# Minibinder edits against a DUF6916 domain-containing protein

The binder covers a surface of β-strands and adjoining loops, where aromatic and aliphatic side chains lie alongside charged ones. This surface belongs to a DUF6916 domain-containing protein from Alphaproteobacteria. All structures here are predictions, and each verdict on binding is computed from them, not measured.

Target sequence: MTALSLSDFTAGAVYDVAAGDAVFPLTLDRVQALADSGREGGAFRLEFVGPDAPVLPQAIYRFAGAGDAHEIFIVPIARDAGGVRYEAVFY

Starting 64-residue minibinder: SALERVVDAIREQGATVYRVEIKGLVFDEDGDRWFVIVMVYYLNKDGNPKEATFRIYEDVLRRR

In silico complex, binder last:
Amino acid sequence: MTALSLSDFTAGAVYDVAAGDAVFPLTLDRVQALADSGREGGAFRLEFVGPDAPVLPQAIYRFAGAGDAHEIFIVPIARDAGGVRYEAVFY
Amino acid sequence: SALERVVDAIREQGATVYRVEIKGLVFDEDGDRWFVIVMVYYLNKDGNPKEATFRIYEDVLRRR
């Protein structure tokens, strides 16, 4: 089983994020490389933008894109009329 | 605390947390501020080992 890497994510892509019985579209807005941690797949940070309501609480969610679905822990970091911004960190 | 809330959220999803590590400071160039990285190691509901990573900014750590 290969660890998630930057190549598993495409900036601008929309991921279907399952939360309970609902699915929310989160757009990958930003990819940020982090200092090398020794992690297989590299160290990096992702920022997603989703609908302005509801705010998804910090938790693990199932993200589905073009490939296999992944369980990703995200944290809401900002909210405005343009949407809610979430971060995921891999370190 | 921010750490306890993350761990509780993960446990509420049926995961078993078995290890937590606090990493050193990392600089956020966009925000001109430092954060600590926390790694939470858990078994998901299927019993598979996973990890969750999150940040706590140093200015949050310094609030009273």

Each candidate is made from, and compared with, the current lead: the best design so far, initially the starting sequence. Edited residues always belong to the binder.

## The first helix and fourth strand

Arg5 to Ile, in the first helix, is predicted to be harmful. The arginine only grazes target Gln58, yet the isoleucine candidate cannot be placed on the target with confidence. So faint a contact does not explain the result, and Arg5 stays.

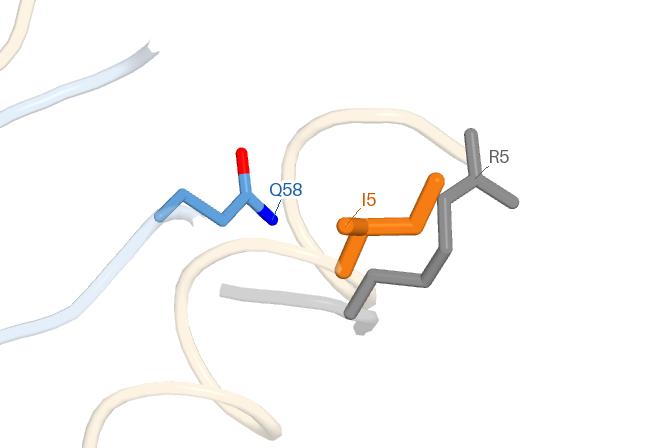
Arg5 to Ile near target Gln58, overlaid on the earlier design's pose, with the old side chain gray, the new one orange and the target blue. Each close-up shows one of several predicted models, with close polar atoms joined by dashes; some don't hold up in repeat predictions, and the text doesn't count them.

Phe54 to Thr, in the fourth strand, is a large predicted gain. Both side chains rest against target Phe73, but with threonine, binder Ala9 also meets target Gln58 and binder Arg55 packs against target Glu87. A smaller residue may let the surfaces settle closer together. This candidate becomes the current lead.

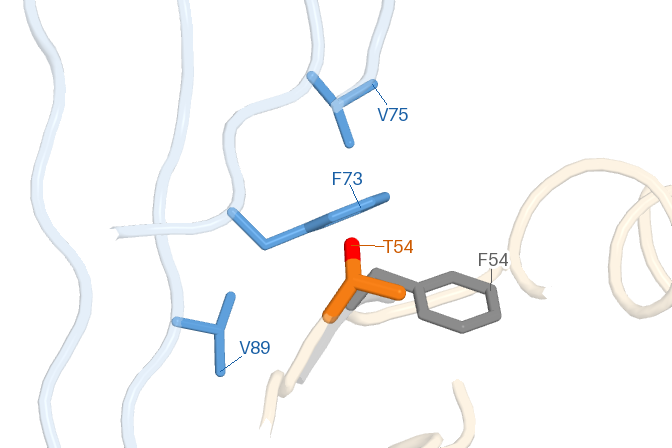
Phe54 to Thr beside target Phe73, Val75 and Val89.

Thr54 to Leu is expected to hurt badly. Leucine only brushes target Phe73 and Val75, and the packing just gained by binder Ala9 and Arg55 disappears. Binder Met39 reaches target Tyr91 and binder Glu51 pairs with target Arg39, without making up the difference. The longer side chain probably fits poorly, so threonine remains.

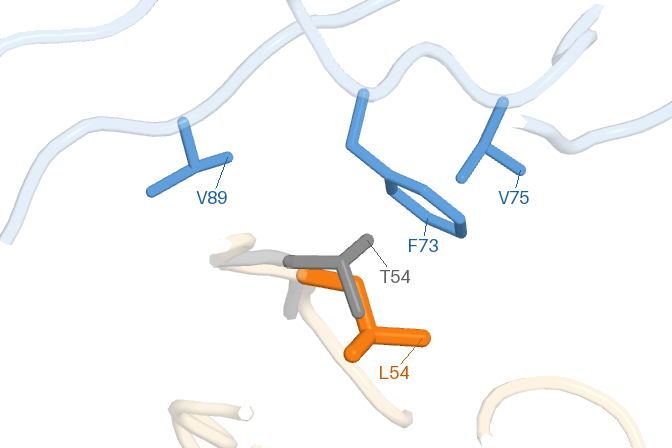
Thr54 to Leu with target Phe73, Val75 and Val89.

With Thr54 to Val, the candidate is expected to be a weaker binder. Valine keeps the contact with target Phe73 and binder Met39 meets target Tyr91, but binder Arg55 stops packing against target Glu87. Valine resembles threonine in shape and costs less than leucine, suggesting that compact size matters and the hydroxyl adds something further.

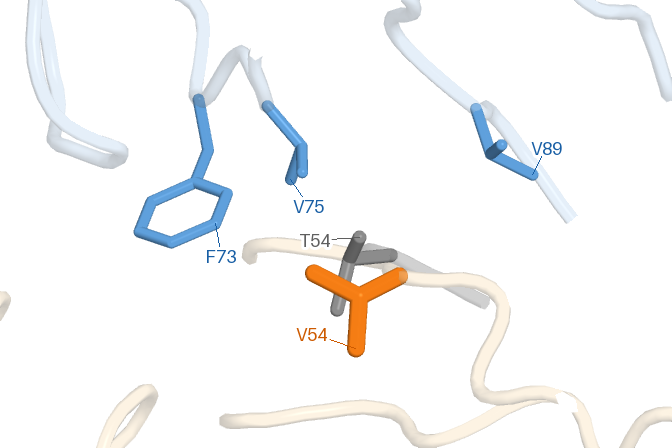
Thr54 to Val facing target Phe73, Val75 and Val89.

Gln13 to Asn, in the first helix, is a predicted loss. The shorter amide still touches target Ile60 and hydrogen-bonds to its backbone, but no longer reaches target Ala59. Glutamine's extra methylene appears to supply useful packing.

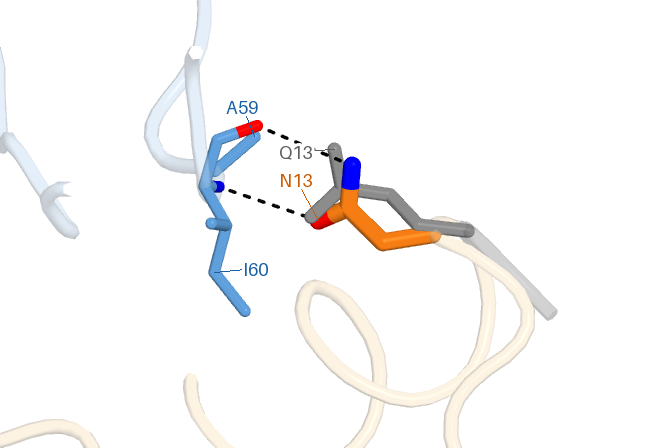
Gln13 to Asn beside target Ala59 and Ile60.

Val6 to Glu, in the same helix, is expected to hurt. Glutamate lies against target Phe73 as valine does, but binder Thr54 loses touch with that ring. A carboxylate is plausibly a poor neighbour for this nonpolar patch, and the current lead keeps valine.

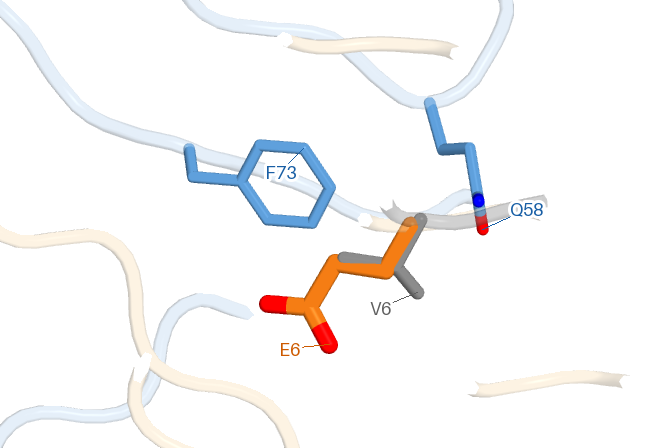
Val6 to Glu with target Gln58 and Phe73.

## The third strand and the surrounding interface

Phe35 to Tyr, in the third strand, is predicted to be helpful. Phenylalanine has no lasting contact with the target, whereas tyrosine just reaches target Leu34, in a loop. The hydroxyl may suit a partly exposed rim, though this light touch hardly explains the gain. Tyr35 joins Thr54 in the current lead.

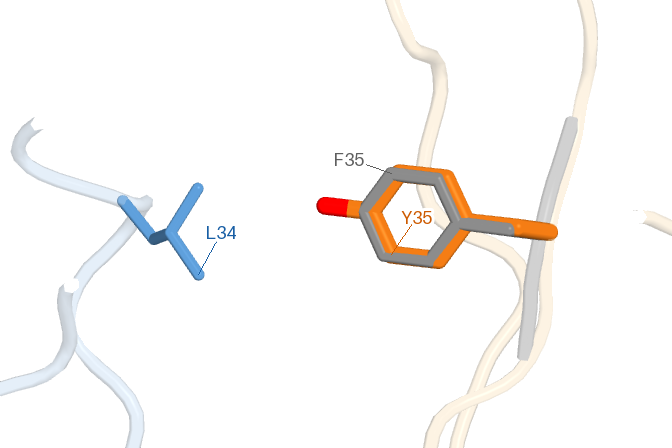
Phe35 to Tyr near target Leu34.

Tyr42 to Pro, further along that strand, is predicted to be very harmful. Tyrosine leans on target Ile60, and with proline no reliable binding arrangement emerges. Proline removes both the aromatic ring and a backbone NH, so it may disturb the strand as well as the contact.

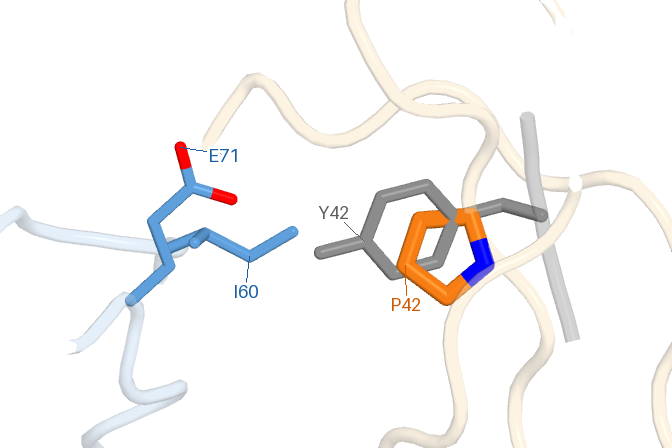
Tyr42 to Pro, overlaid on the earlier design's pose, near target Ile60 and Glu71.

Back in the helix, Gln13 to Tyr is expected to give a weaker binder. Tyrosine still touches target Ile60 and adds packing and a hydrogen bond with target Glu71. However, it gives up the target's Ala59 and the bond to the Ile60 backbone. Glutamine, which stays, seems to combine reach and hydrogen bonding better than either replacement.

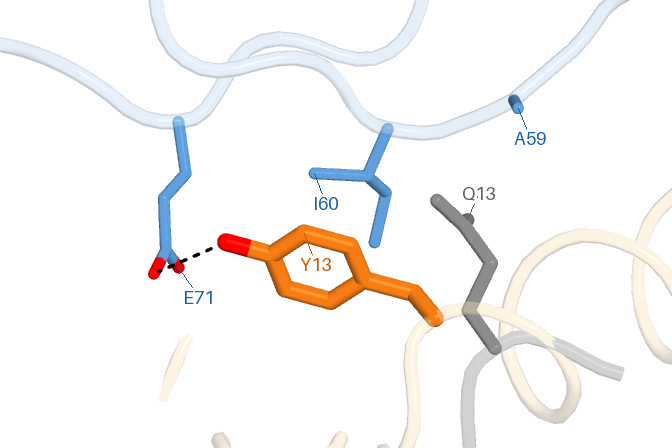
Gln13 to Tyr among target Ala59, Ile60 and Glu71.

Asp30 to Ser, in a loop, and Arg55 to Lys, in the fourth strand, together bring a large predicted loss. Serine forfeits the salt bridge to target Arg30. Lysine preserves the one to target Glu87, but lacks arginine's packing against target Arg45, Glu87 and Val89 while remaining near the positive charge of Arg45. Either edit could be responsible, and neither is kept.

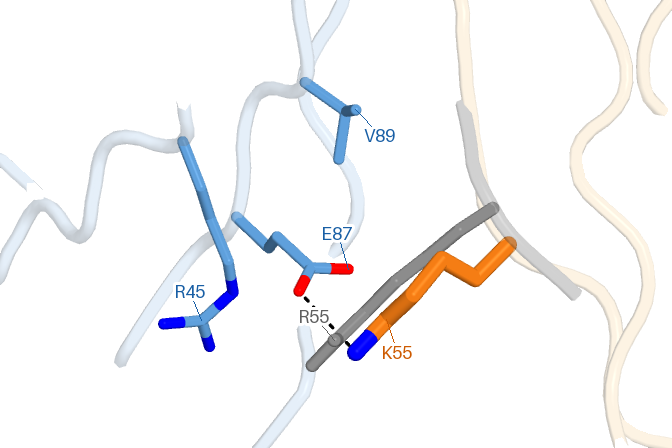
Arg55 to Lys with target Arg45, Glu87 and Val89.

Combining Val6 to Thr with Thr54 to Tyr is expected to hurt considerably. Both positions still contact target Phe73, and binder Thr6 adds a hydrogen bond to target Gln58. Yet binder Ala9 and Arg55 lose their packing against target Gln58 and Glu87, respectively. This echoes phenylalanine and leucine at position 54 and suggests crowding, although the two edits cannot be separated.

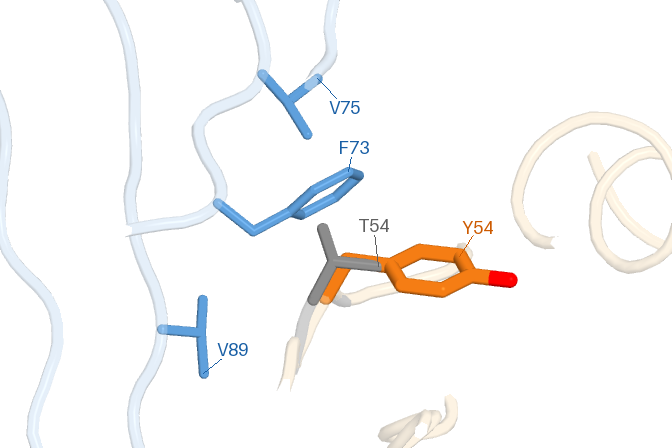
Thr54 to Tyr beside target Phe73, Val75 and Val89.

A candidate with Ile37 to Ala and Tyr42 to His, both in the third strand, is expected to be a much weaker binder. The original residues cover target Tyr91 and Ile60, respectively, and without them the binder's placement becomes uncertain. Reduced hydrophobic contact is a likely cause, with each edit's share unknown.

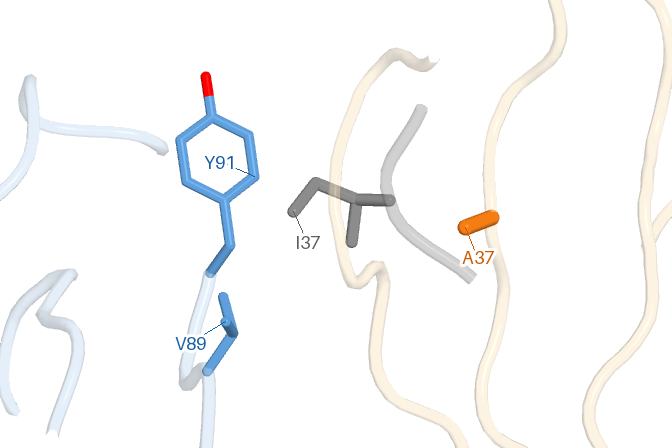
Ile37 to Ala near target Val89 and Tyr91.

Ile37 to Met is predicted to be harmless, with no clear benefit. Methionine retains target Tyr91 and extends to target Val89, while binder Met39 meets that tyrosine and binder Asn44 touches and hydrogen-bonds to target Glu71. In exchange, binder Ala9 and Arg55 no longer pack against target Gln58 and Glu87. These shifts seem to cancel, and Ile37 stays.

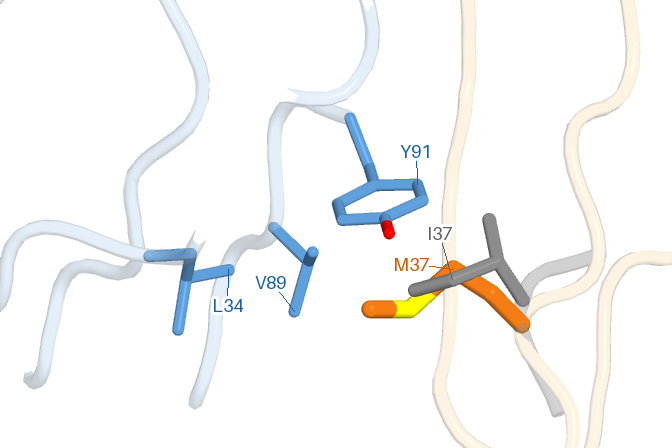
Ile37 to Met with target Leu34, Val89 and Tyr91.

## The sheet facing target Glu87, Val89 and Tyr91

Thr53 to Ile with Arg55 to Asn, both in the fourth strand, is predicted to be very harmful. In the current lead, both positions touch target Val89, and the arginine also lies against target Arg45 and pairs with target Glu87. The candidate yields no trustworthy complex. Added bulk at position 53, lost charge and reach at 55, or both could account for this.

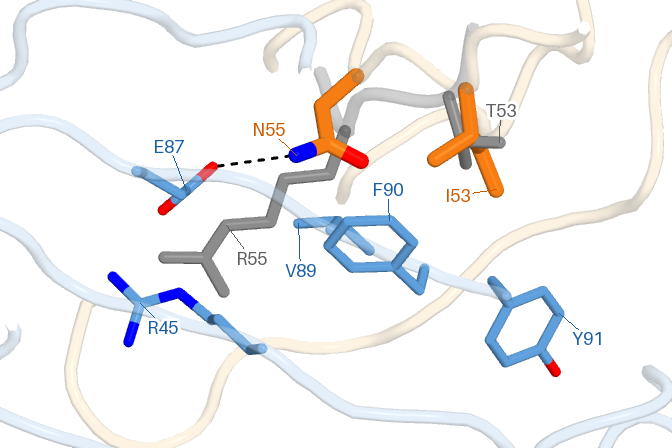
Thr53 to Ile and Arg55 to Asn with target Arg45, Glu87, Val89, Phe90 and Tyr91.

Val26 to Tyr, in the second strand, with Thr53 to Ala is expected to help. Where valine only skims target Tyr91, tyrosine packs against it, hydrogen-bonds to it and reaches target Ala35. Alanine maintains the contact with target Val89. Binder Met39 also meets target Tyr91, and binder Arg5 gains a backbone hydrogen bond with target Gln58. Fuller coverage of the target's loops may contribute, though the gain belongs to the pair. Both edits enter the current lead.

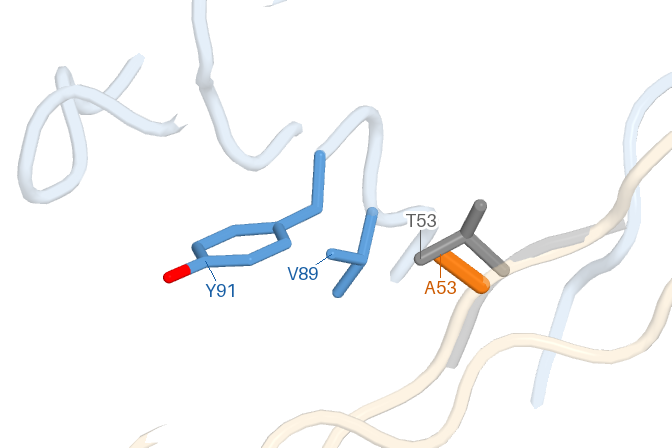
Thr53 to Ala beside target Val89 and Tyr91.

On its own, Arg55 to Asn is a large predicted loss. The short, neutral side chain merely grazes target Glu87 and Val89, giving up the salt bridge and the packing against target Arg45 and Glu87. Binder Tyr26 also loses its hydrogen bond, while binder Asp28 bonds to target Gln32 and binder Arg33 approaches the like-charged target Arg45. Arginine's charge and reach appear to outweigh any repulsion it meets here.

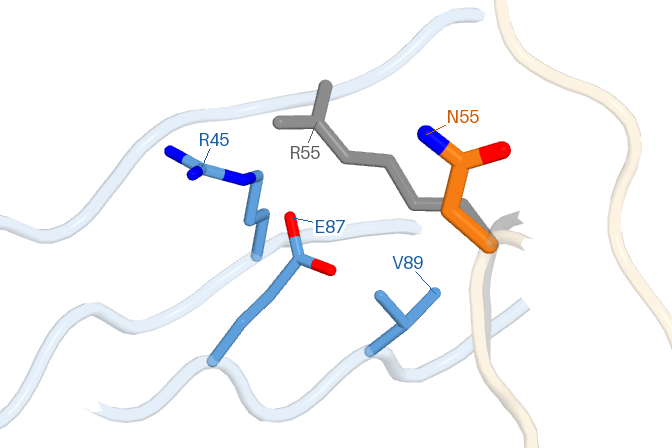
Arg55 to Asn facing target Arg45, Glu87 and Val89.

## The target loop at Leu34 and Ala35

Tyr26 to Val, together with Glu51 to Phe in the fourth strand, is expected to hurt greatly. Valine has no stable hold on target Ala35 or Tyr91, and position 51 only brushes that tyrosine before and after. Binder Arg55 regains target Val89 without rescuing the candidate. The contacts point toward position 26, but removing a charge at 51 may also matter.

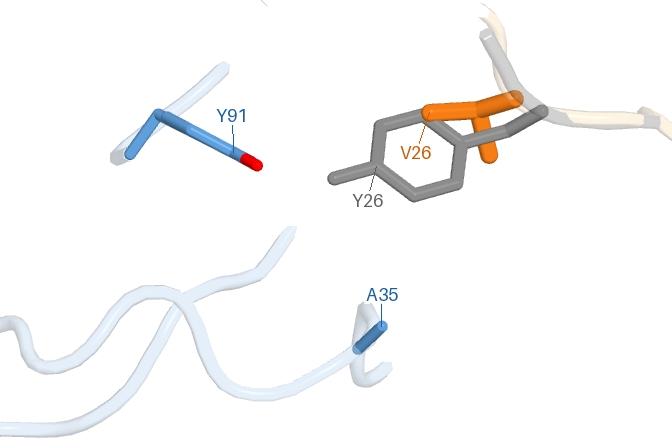
Tyr26 to Val near target Ala35 and Tyr91.

Tyr26 to Leu is predicted to be neutral. Leucine still packs against target Tyr91, although the hydrogen bond and the contact with target Ala35 are gone. This suggests that reaching the ring with enough nonpolar surface matters more than bonding to it. The current lead retains Tyr26.

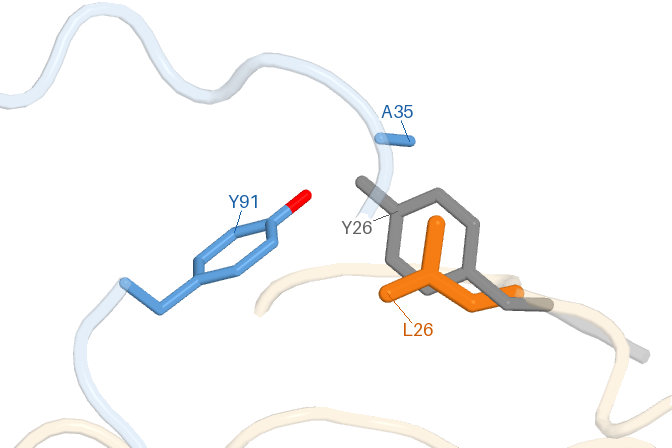
Tyr26 to Leu with target Ala35 and Tyr91.

Tyr35 to Met, in the third strand, is expected to give a weaker binder. The light touch on target Leu34 vanishes, as does the salt bridge between binder Asp30 and target Arg30, and binder Arg55 shifts its packing from target Glu87 to Val89. Tyrosine may help indirectly by positioning these charged residues, and it stays.

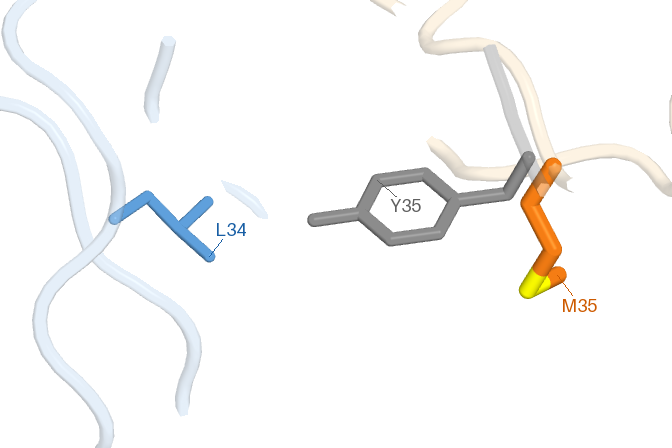
Tyr35 to Met near target Leu34.

## The whole interface

The best design overall carries Val26 to Tyr, Phe35 to Tyr, Thr53 to Ala and Phe54 to Thr. It is expected to be a much stronger binder than the starting design, and its interface is predicted with confidence.

Final sequence: SALERVVDAIREQGATVYRVEIKGLYFDEDGDRWYVIVMVYYLNKDGNPKEAATRIYEDVLRRR

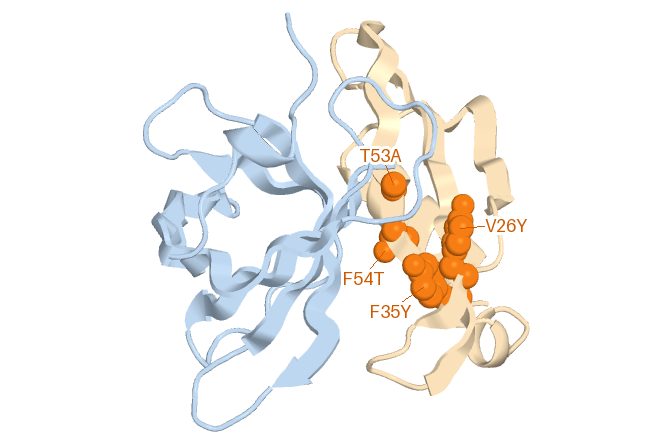
The final complex, with the target pale blue, the binder pale orange and side chains that differ from the start shown as orange spheres.

Around target Phe73, the predictions favor nonpolar contact from binder Val6, Ile10 and Ala52, with a compact threonine at position 54. Target Ile60 is covered by binder Ile10, Tyr42 and Gln13, whose long amide side chain also bonds to its backbone. Positions 10 and 52 are never varied, so their roles rest on modelled contacts alone.

Around target Tyr91, which binder Lys23 and Met39 also touch, they favor tyrosine or leucine at binder position 26 and isoleucine or methionine at 37. Alanine at 53 suffices to reach target Val89, and tyrosine is preferred at 35. Binder Arg55 against target Glu87 is the best-supported charge pair, accompanied by binder Asp30 against target Arg30.

The predictions argue against bulk at binder position 54, glutamate at 6, proline at 42, isoleucine at 5, asparagine or tyrosine at 13, and a short neutral residue at 55. Overall, they favor side chains sized to fit around the target's two aromatic rings while leaving the nearby salt bridges intact.